Designing a minibinder for a response regulator receiver domain

An isoleucine on a target helix offers a hydrophobic foothold in a site that also carries acidic side chains. The target is a response regulator receiver domain-containing protein from Alphaproteobacteria, and its partner is a 94-residue minibinder. Every structure and effect on binding here comes from computation, not experiment.

Target sequence: MPEEIFPFAVVADDDALARISSADILENAGFHVLEAADVNQALQILESNGQEVTLLLTDVRMPPNDRTGFELARECAASWPHISILVASGVAEPSPGDLPDGAIFIRKPLSSQRIYDRLQVLLPLSAQPALLKAAV

Starting binder: GKLPYNLELKTRTMANDNGKLDENRPLRVIYVTDEDGNLVPVAAEDVSGLSEKEIEEKKDELAEKVNAGLEKLGISEEKREEYAKAFAKIIAEQ

Residues belong to the binder unless marked as the target's. Each variant is made from, and compared with, the best design so far, called the incumbent.

1. Is R12V/D17V/L21F predicted to bind more tightly or more loosely than the starting design? Strand residue R12 rests on target I20 and forms a salt bridge with target E35. In the loop, D17 grazes target Q41, Q44 and I45, and L21 grazes target E35. Far more loosely, by prediction. No reliable pose emerges, perhaps because the charge pair is lost, though any swap could contribute.

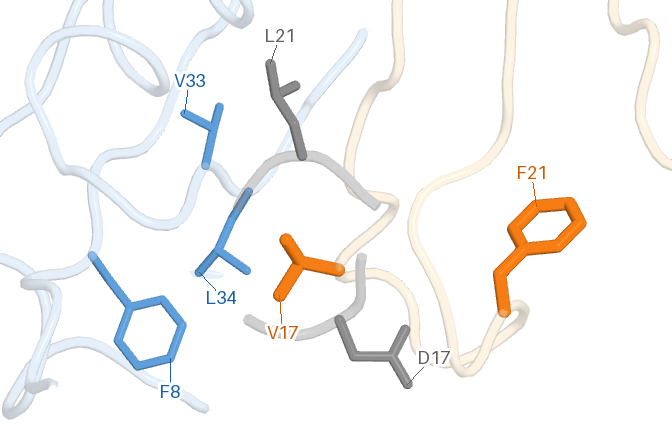
D17V/L21F near target F8, V33 and L34, with the old binder overlaid on the new pose, old side chains gray, new ones orange and target residues blue. Here and below, any dashes link polar atoms that lie close in one sampled model; the discussion ignores those that don't recur across predictions.

2. What's P41Y likely to do to binding, given that this third-strand proline lies against target I20 and S21? Likely diminish it greatly. The binder's placement becomes uncertain, suggesting that a bulky aromatic cannot replace the compact proline ring.

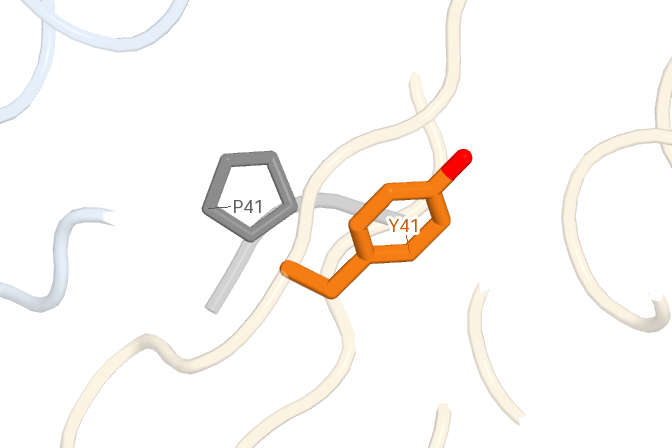
Close-up of P41Y.

3. What's the verdict on R12K/L27Q/A43G, with a swap in each of three strands? R12 pairs with target E35, R12 and L27 both contact target I20, and A43 brushes target L17. Favourable: predicted binding improves, and this variant becomes the incumbent. K12 forms a salt bridge with target D24, Q27 only skims target I20, and G43 still brushes target L17. The new charge pairing may outweigh the lost packing, but no swap is tested alone.

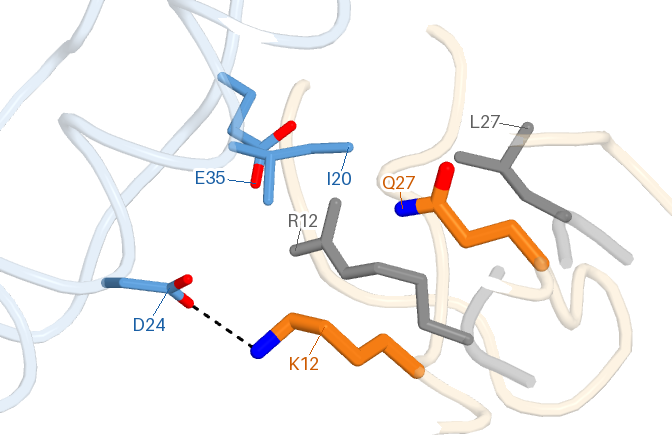
R12K/L27Q with target I20, D24 and E35.

4. Is the effect of A86Q on predicted affinity positive, negative, or null? A86, in the second helix, has no lasting contact with the target. Positive, as computed, so the swap is kept. Q86 has no lasting contact either, and the interface does not explain the gain.

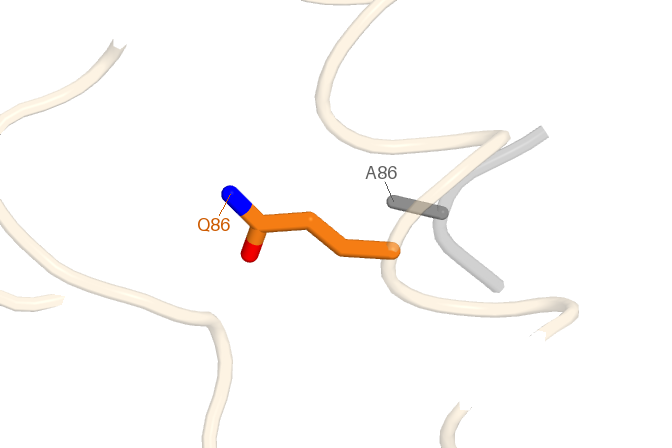
Close-up of A86Q.

5. Does N16T/Y31K/P41L strengthen the binder's modelled hold? Loop residue N16 grazes target Q41, second-strand Y31 hydrogen-bonds to target D24, and P41 sits against target I20 and S21. No, predicted binding gets much weaker. There is no dependable pose. Lysine could in principle pair with aspartate, but the tyrosine and proline shapes may matter more.

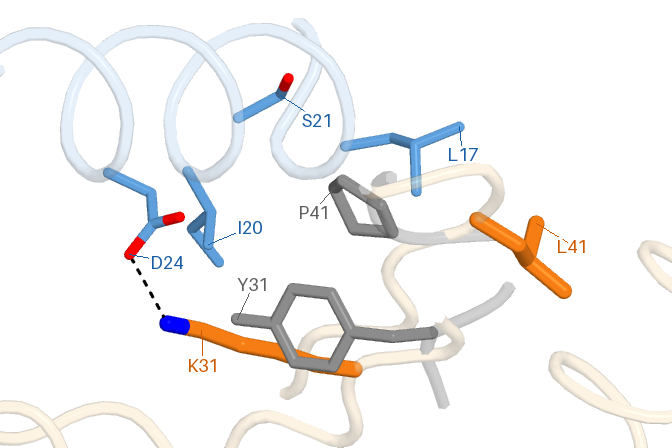
Y31K/P41L with target L17, I20, S21 and D24.

6. Is A15V/N18K/G69N expected to bind more tightly or more loosely than the incumbent? In the loop, A15 rests on target E35 and N18 skims target I45, while first-helix G69 has no regular partner. More tightly, by prediction, and all three swaps carry forward. The pose shifts: V15 settles against target L34 and I45, the K18 backbone hydrogen-bonds to target S48, and N69 grazes target L17. K12 adds a salt bridge to target E35, and both K20 and the G19 backbone hydrogen-bond to target N49. Backbone bonds from D17 to target Q41 and from G19 to target E35 disappear. Valine's fit against hydrophobic side chains may encourage this reseating, though the swaps share the credit.

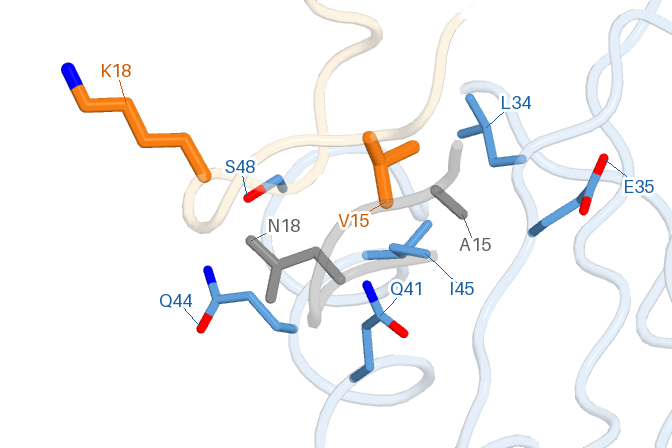
A15V/N18K with target L34, E35, I45 and S48.

7. What's Y31G likely to do, when this strand tyrosine both leans on and hydrogen-bonds to target D24? Likely diminish binding sharply. No convincing pose remains, presumably because glycine supplies neither ring nor hydroxyl and may also loosen the strand.

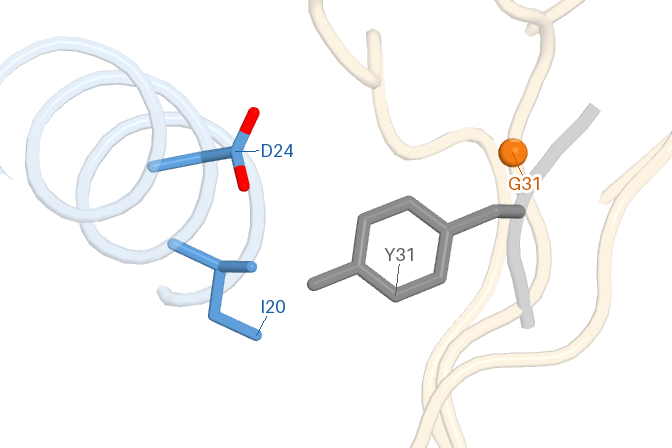
Y31G with target I20 and D24.

8. What's the verdict on G19Q/P41N/A44I? The loop backbone at G19 bonds to target N49, P41 lies on target I20 and S21, and its strand neighbour A44 skims target L17 and I20. Unfavourable, with much weaker predicted binding. The binder cannot be placed reliably. Lost loop flexibility, lost proline packing and crowding are all possible causes.

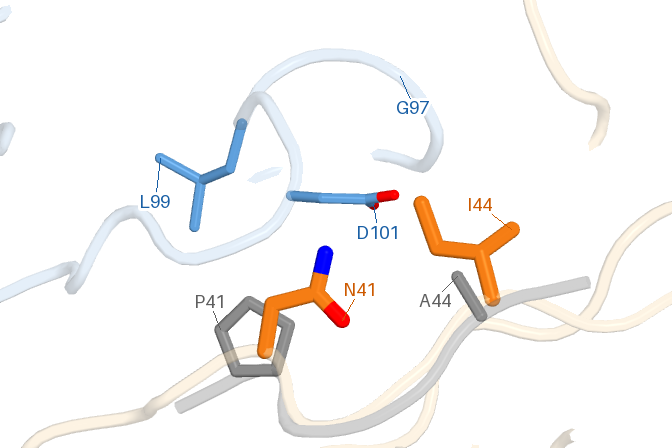
P41N/A44I with target G97, L99 and D101.

9. Is the effect of K12H/V15S/Q27V on computed affinity positive, negative, or null? K12 bridges target D24 and E35, V15 contacts target L34 and I45, and Q27 grazes target R19 and I20. Strongly negative, as modelled. The pose is unresolved, plausibly because histidine is mostly uncharged and serine offers little hydrophobic surface.

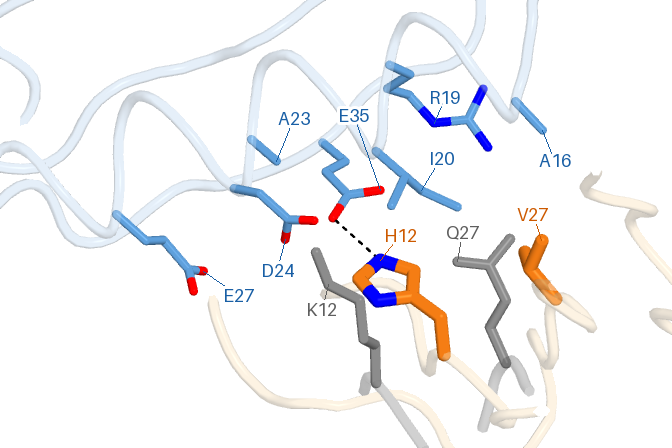
K12H/Q27V with target R19, I20, D24 and E35.

10. Does P41D, which replaces the proline lying against target I20 and S21, strengthen the predicted hold? No, computed binding gets far weaker. No trustworthy pose is found. Charge beside isoleucine may be costly, but since tyrosine also fares badly, losing proline's shape is the likelier common cause.

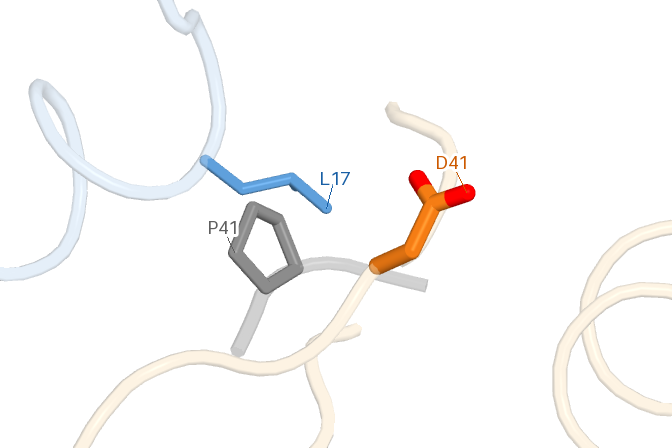
P41D with target L17.

11. Is V15W, at the loop position resting on target L34 and I45, predicted to bind more tightly or more loosely? Much more loosely, as modelled. In a shifted pose, W15 lies against target F8, H32 and L34, M14 meets target E35, and the D17 backbone bonds to target N49. However, K18 and K20 lose their hydrogen bonds to target S48 and N49, and L21 leaves target L34. The large ring seems to displace the loop from a better seat.

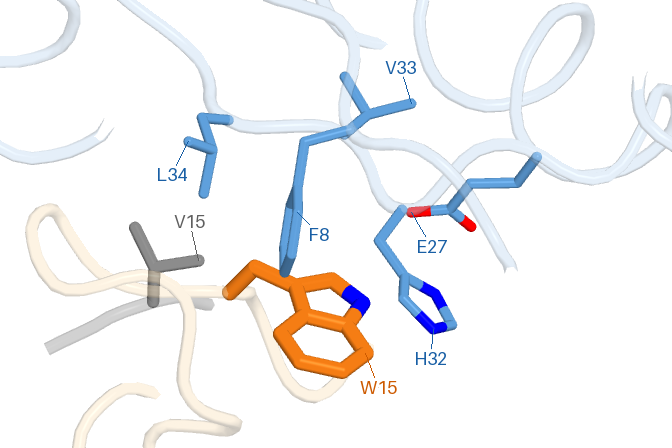
V15W with target F8, H32 and L34.

12. What's N69D likely to do, given that this helix residue only brushes target L17? Likely diminish binding greatly. The pose becomes uncertain, which so light a contact hardly explains. Added negative charge may be unwelcome near this acidic target.

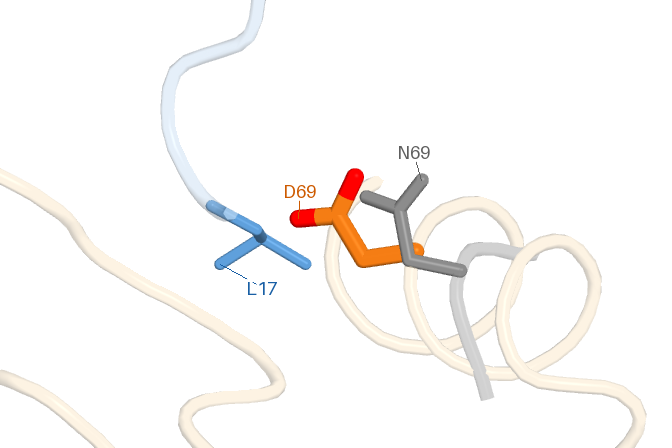
N69D with target L17.

13. What's the verdict on P41D/G43A/A44V, all in the third strand? P41 contacts target I20 and S21, G43 skims target L17, and A44 skims target L17 and I20. Unfavourable, with far weaker modelled binding. No clear pose results. P41D does comparable harm alone, so little can be learned about its companions.

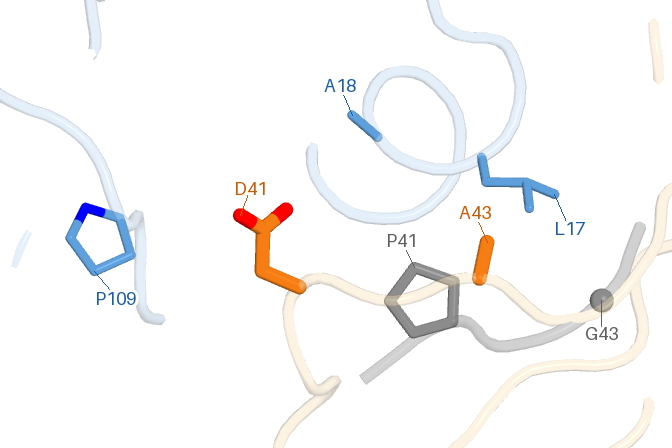
P41D/G43A with target L17, A18 and P109.

14. Is the effect of L21W/P41N/V42Y positive, negative, or null? Loop residue L21 rests on target L34 and P41 on target I20 and S21, while V42 grazes target L17. Strongly negative for predicted affinity. The binder finds no definite seat, perhaps through losing the proline, gaining two bulky rings, or both.

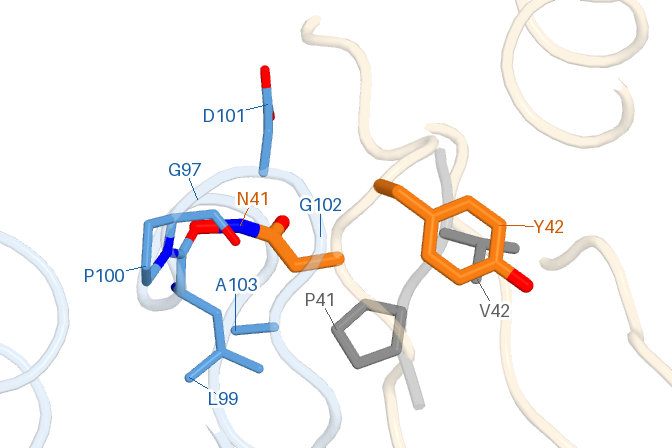
P41N/V42Y with target L99, P100 and D101.

15. Does V15Y/K20D/Y31H strengthen the binder's computed grip? V15 contacts target L34 and I45, K20 hydrogen-bonds to target N49, and Y31 lies against and bonds to target D24. No, binding is expected to be much weaker. No reliable pose survives, and since each swap disturbs an existing contact, none can be singled out.

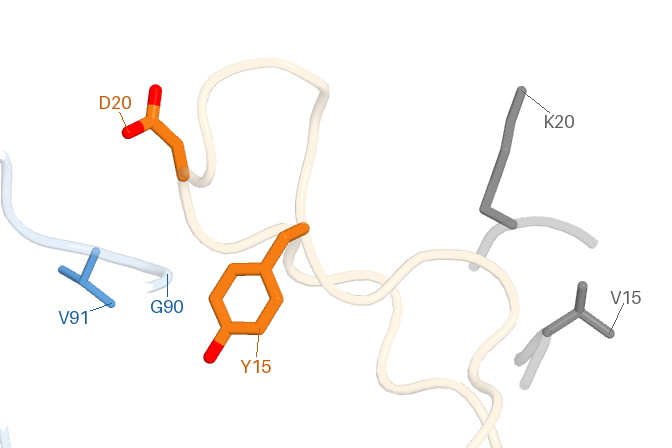
V15Y/K20D with target G90 and V91.

16. Is V15E, replacing the valine against target L34 and I45, expected to bind more tightly or more loosely? Far more loosely, as computed. E15 merely skims target L34, and K20 loses its bond to target N49. A carboxylate probably suits this hydrophobic patch poorly, especially near target E35.

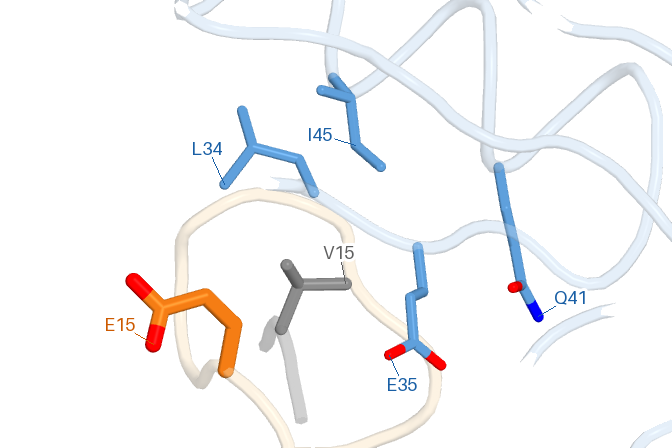
V15E with target L34, E35, Q41 and I45.

17. What's V15A/E35D/G43A likely to do? V15 sits on target L34 and I45, the binder's own loop residue E35 has no lasting contact, and G43 brushes target L17. Likely diminish binding. The loop shifts back toward its earlier contacts: A15 and the G19 backbone meet target E35, and K20 rests on target L34. K12 loses its bridge to target E35, and backbone bonds to target S48 and N49 vanish. Contacts at D35 and A43 are unchanged, hinting that A15 is too small to hold the newer pose.

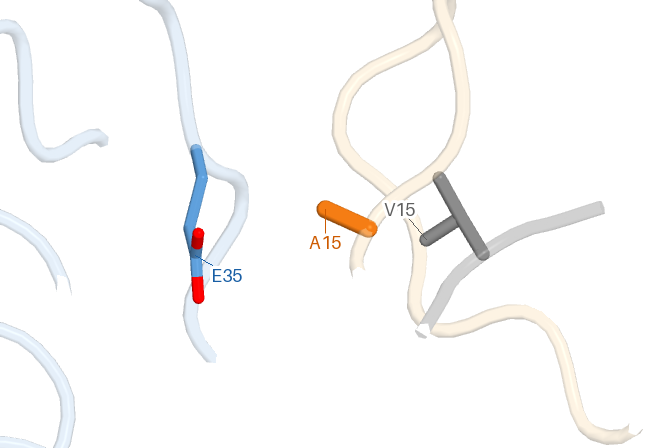
V15A with target E35.

18. What's the verdict on K20T, where the loop lysine hydrogen-bonds to target N49? Unfavourable, with much weaker predicted binding. T20 keeps no steady partner, and L21 loses its packing against target L34. Threonine is probably too short to make the bond, which may also steady the neighbouring leucine.

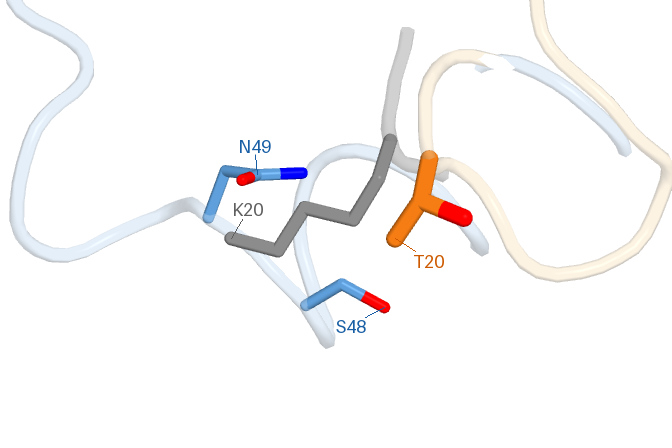
K20T with target S48 and N49.

19. Is the effect of K12L/V15I/A44L on modelled affinity positive, negative, or null? K12 pairs with target D24 and E35, V15 rests on target L34 and I45, and A44 grazes target L17 and I20. Strongly negative, by prediction. The placement is uncertain. Leucine cannot form salt bridges, a plausible cause, and isoleucine at position 15 is not tested alone.

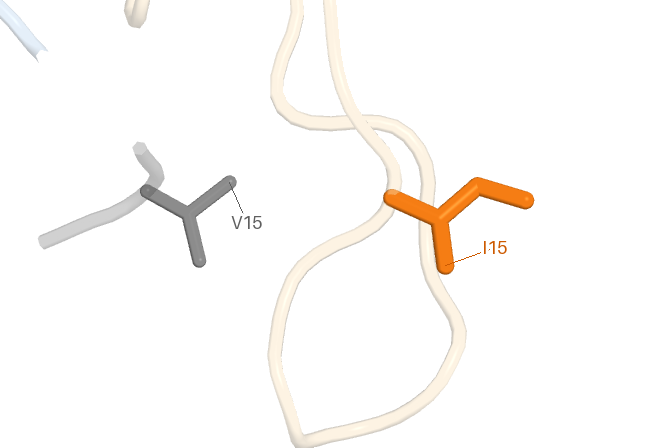
Close-up of V15I.

The best design is variant 6, which carries R12K/A15V/N18K/L27Q/A43G/G69N/A86Q. It is predicted to bind far better than the start, with a confidently modelled interface.

Final binder: GKLPYNLELKTKTMVNDKGKLDENRPQRVIYVTDEDGNLVPVGAEDVSGLSEKEIEEKKDELAEKVNANLEKLGISEEKREEYAKQFAKIIAEQ

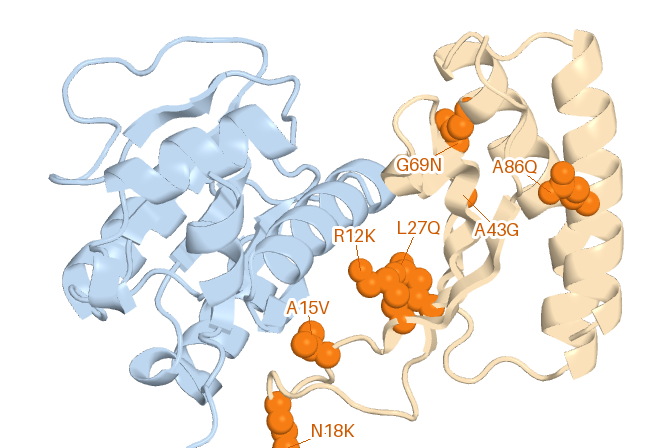
The final complex, with the target pale blue, the binder pale orange and side chains that differ from the start as orange spheres.

Against the target helix bearing I20, S21 and D24, the predictions favour proline at binder position 41 and tyrosine at 31, with V29 adding packing on target I20. They favour a positive residue at 12, where lysine reaches both target D24 and E35. In the loop, they favour a modest hydrophobic side chain at 15, with valine fitting target L34 and I45, and lysine at 20 for target N49. L21 on target L34 and backbone bonds from K18 and G19 to target S48 and N49 complete the interface. Glutamine at 86 helps for no visible reason.

The predictions argue against replacing P41, stripping Y31 of its side chain, shortening K20, putting a large ring or an acid at 15, and adding an acid at 69. Uncharged residues at 12 and larger ones at 44 also look risky, though they are tested only alongside other swaps.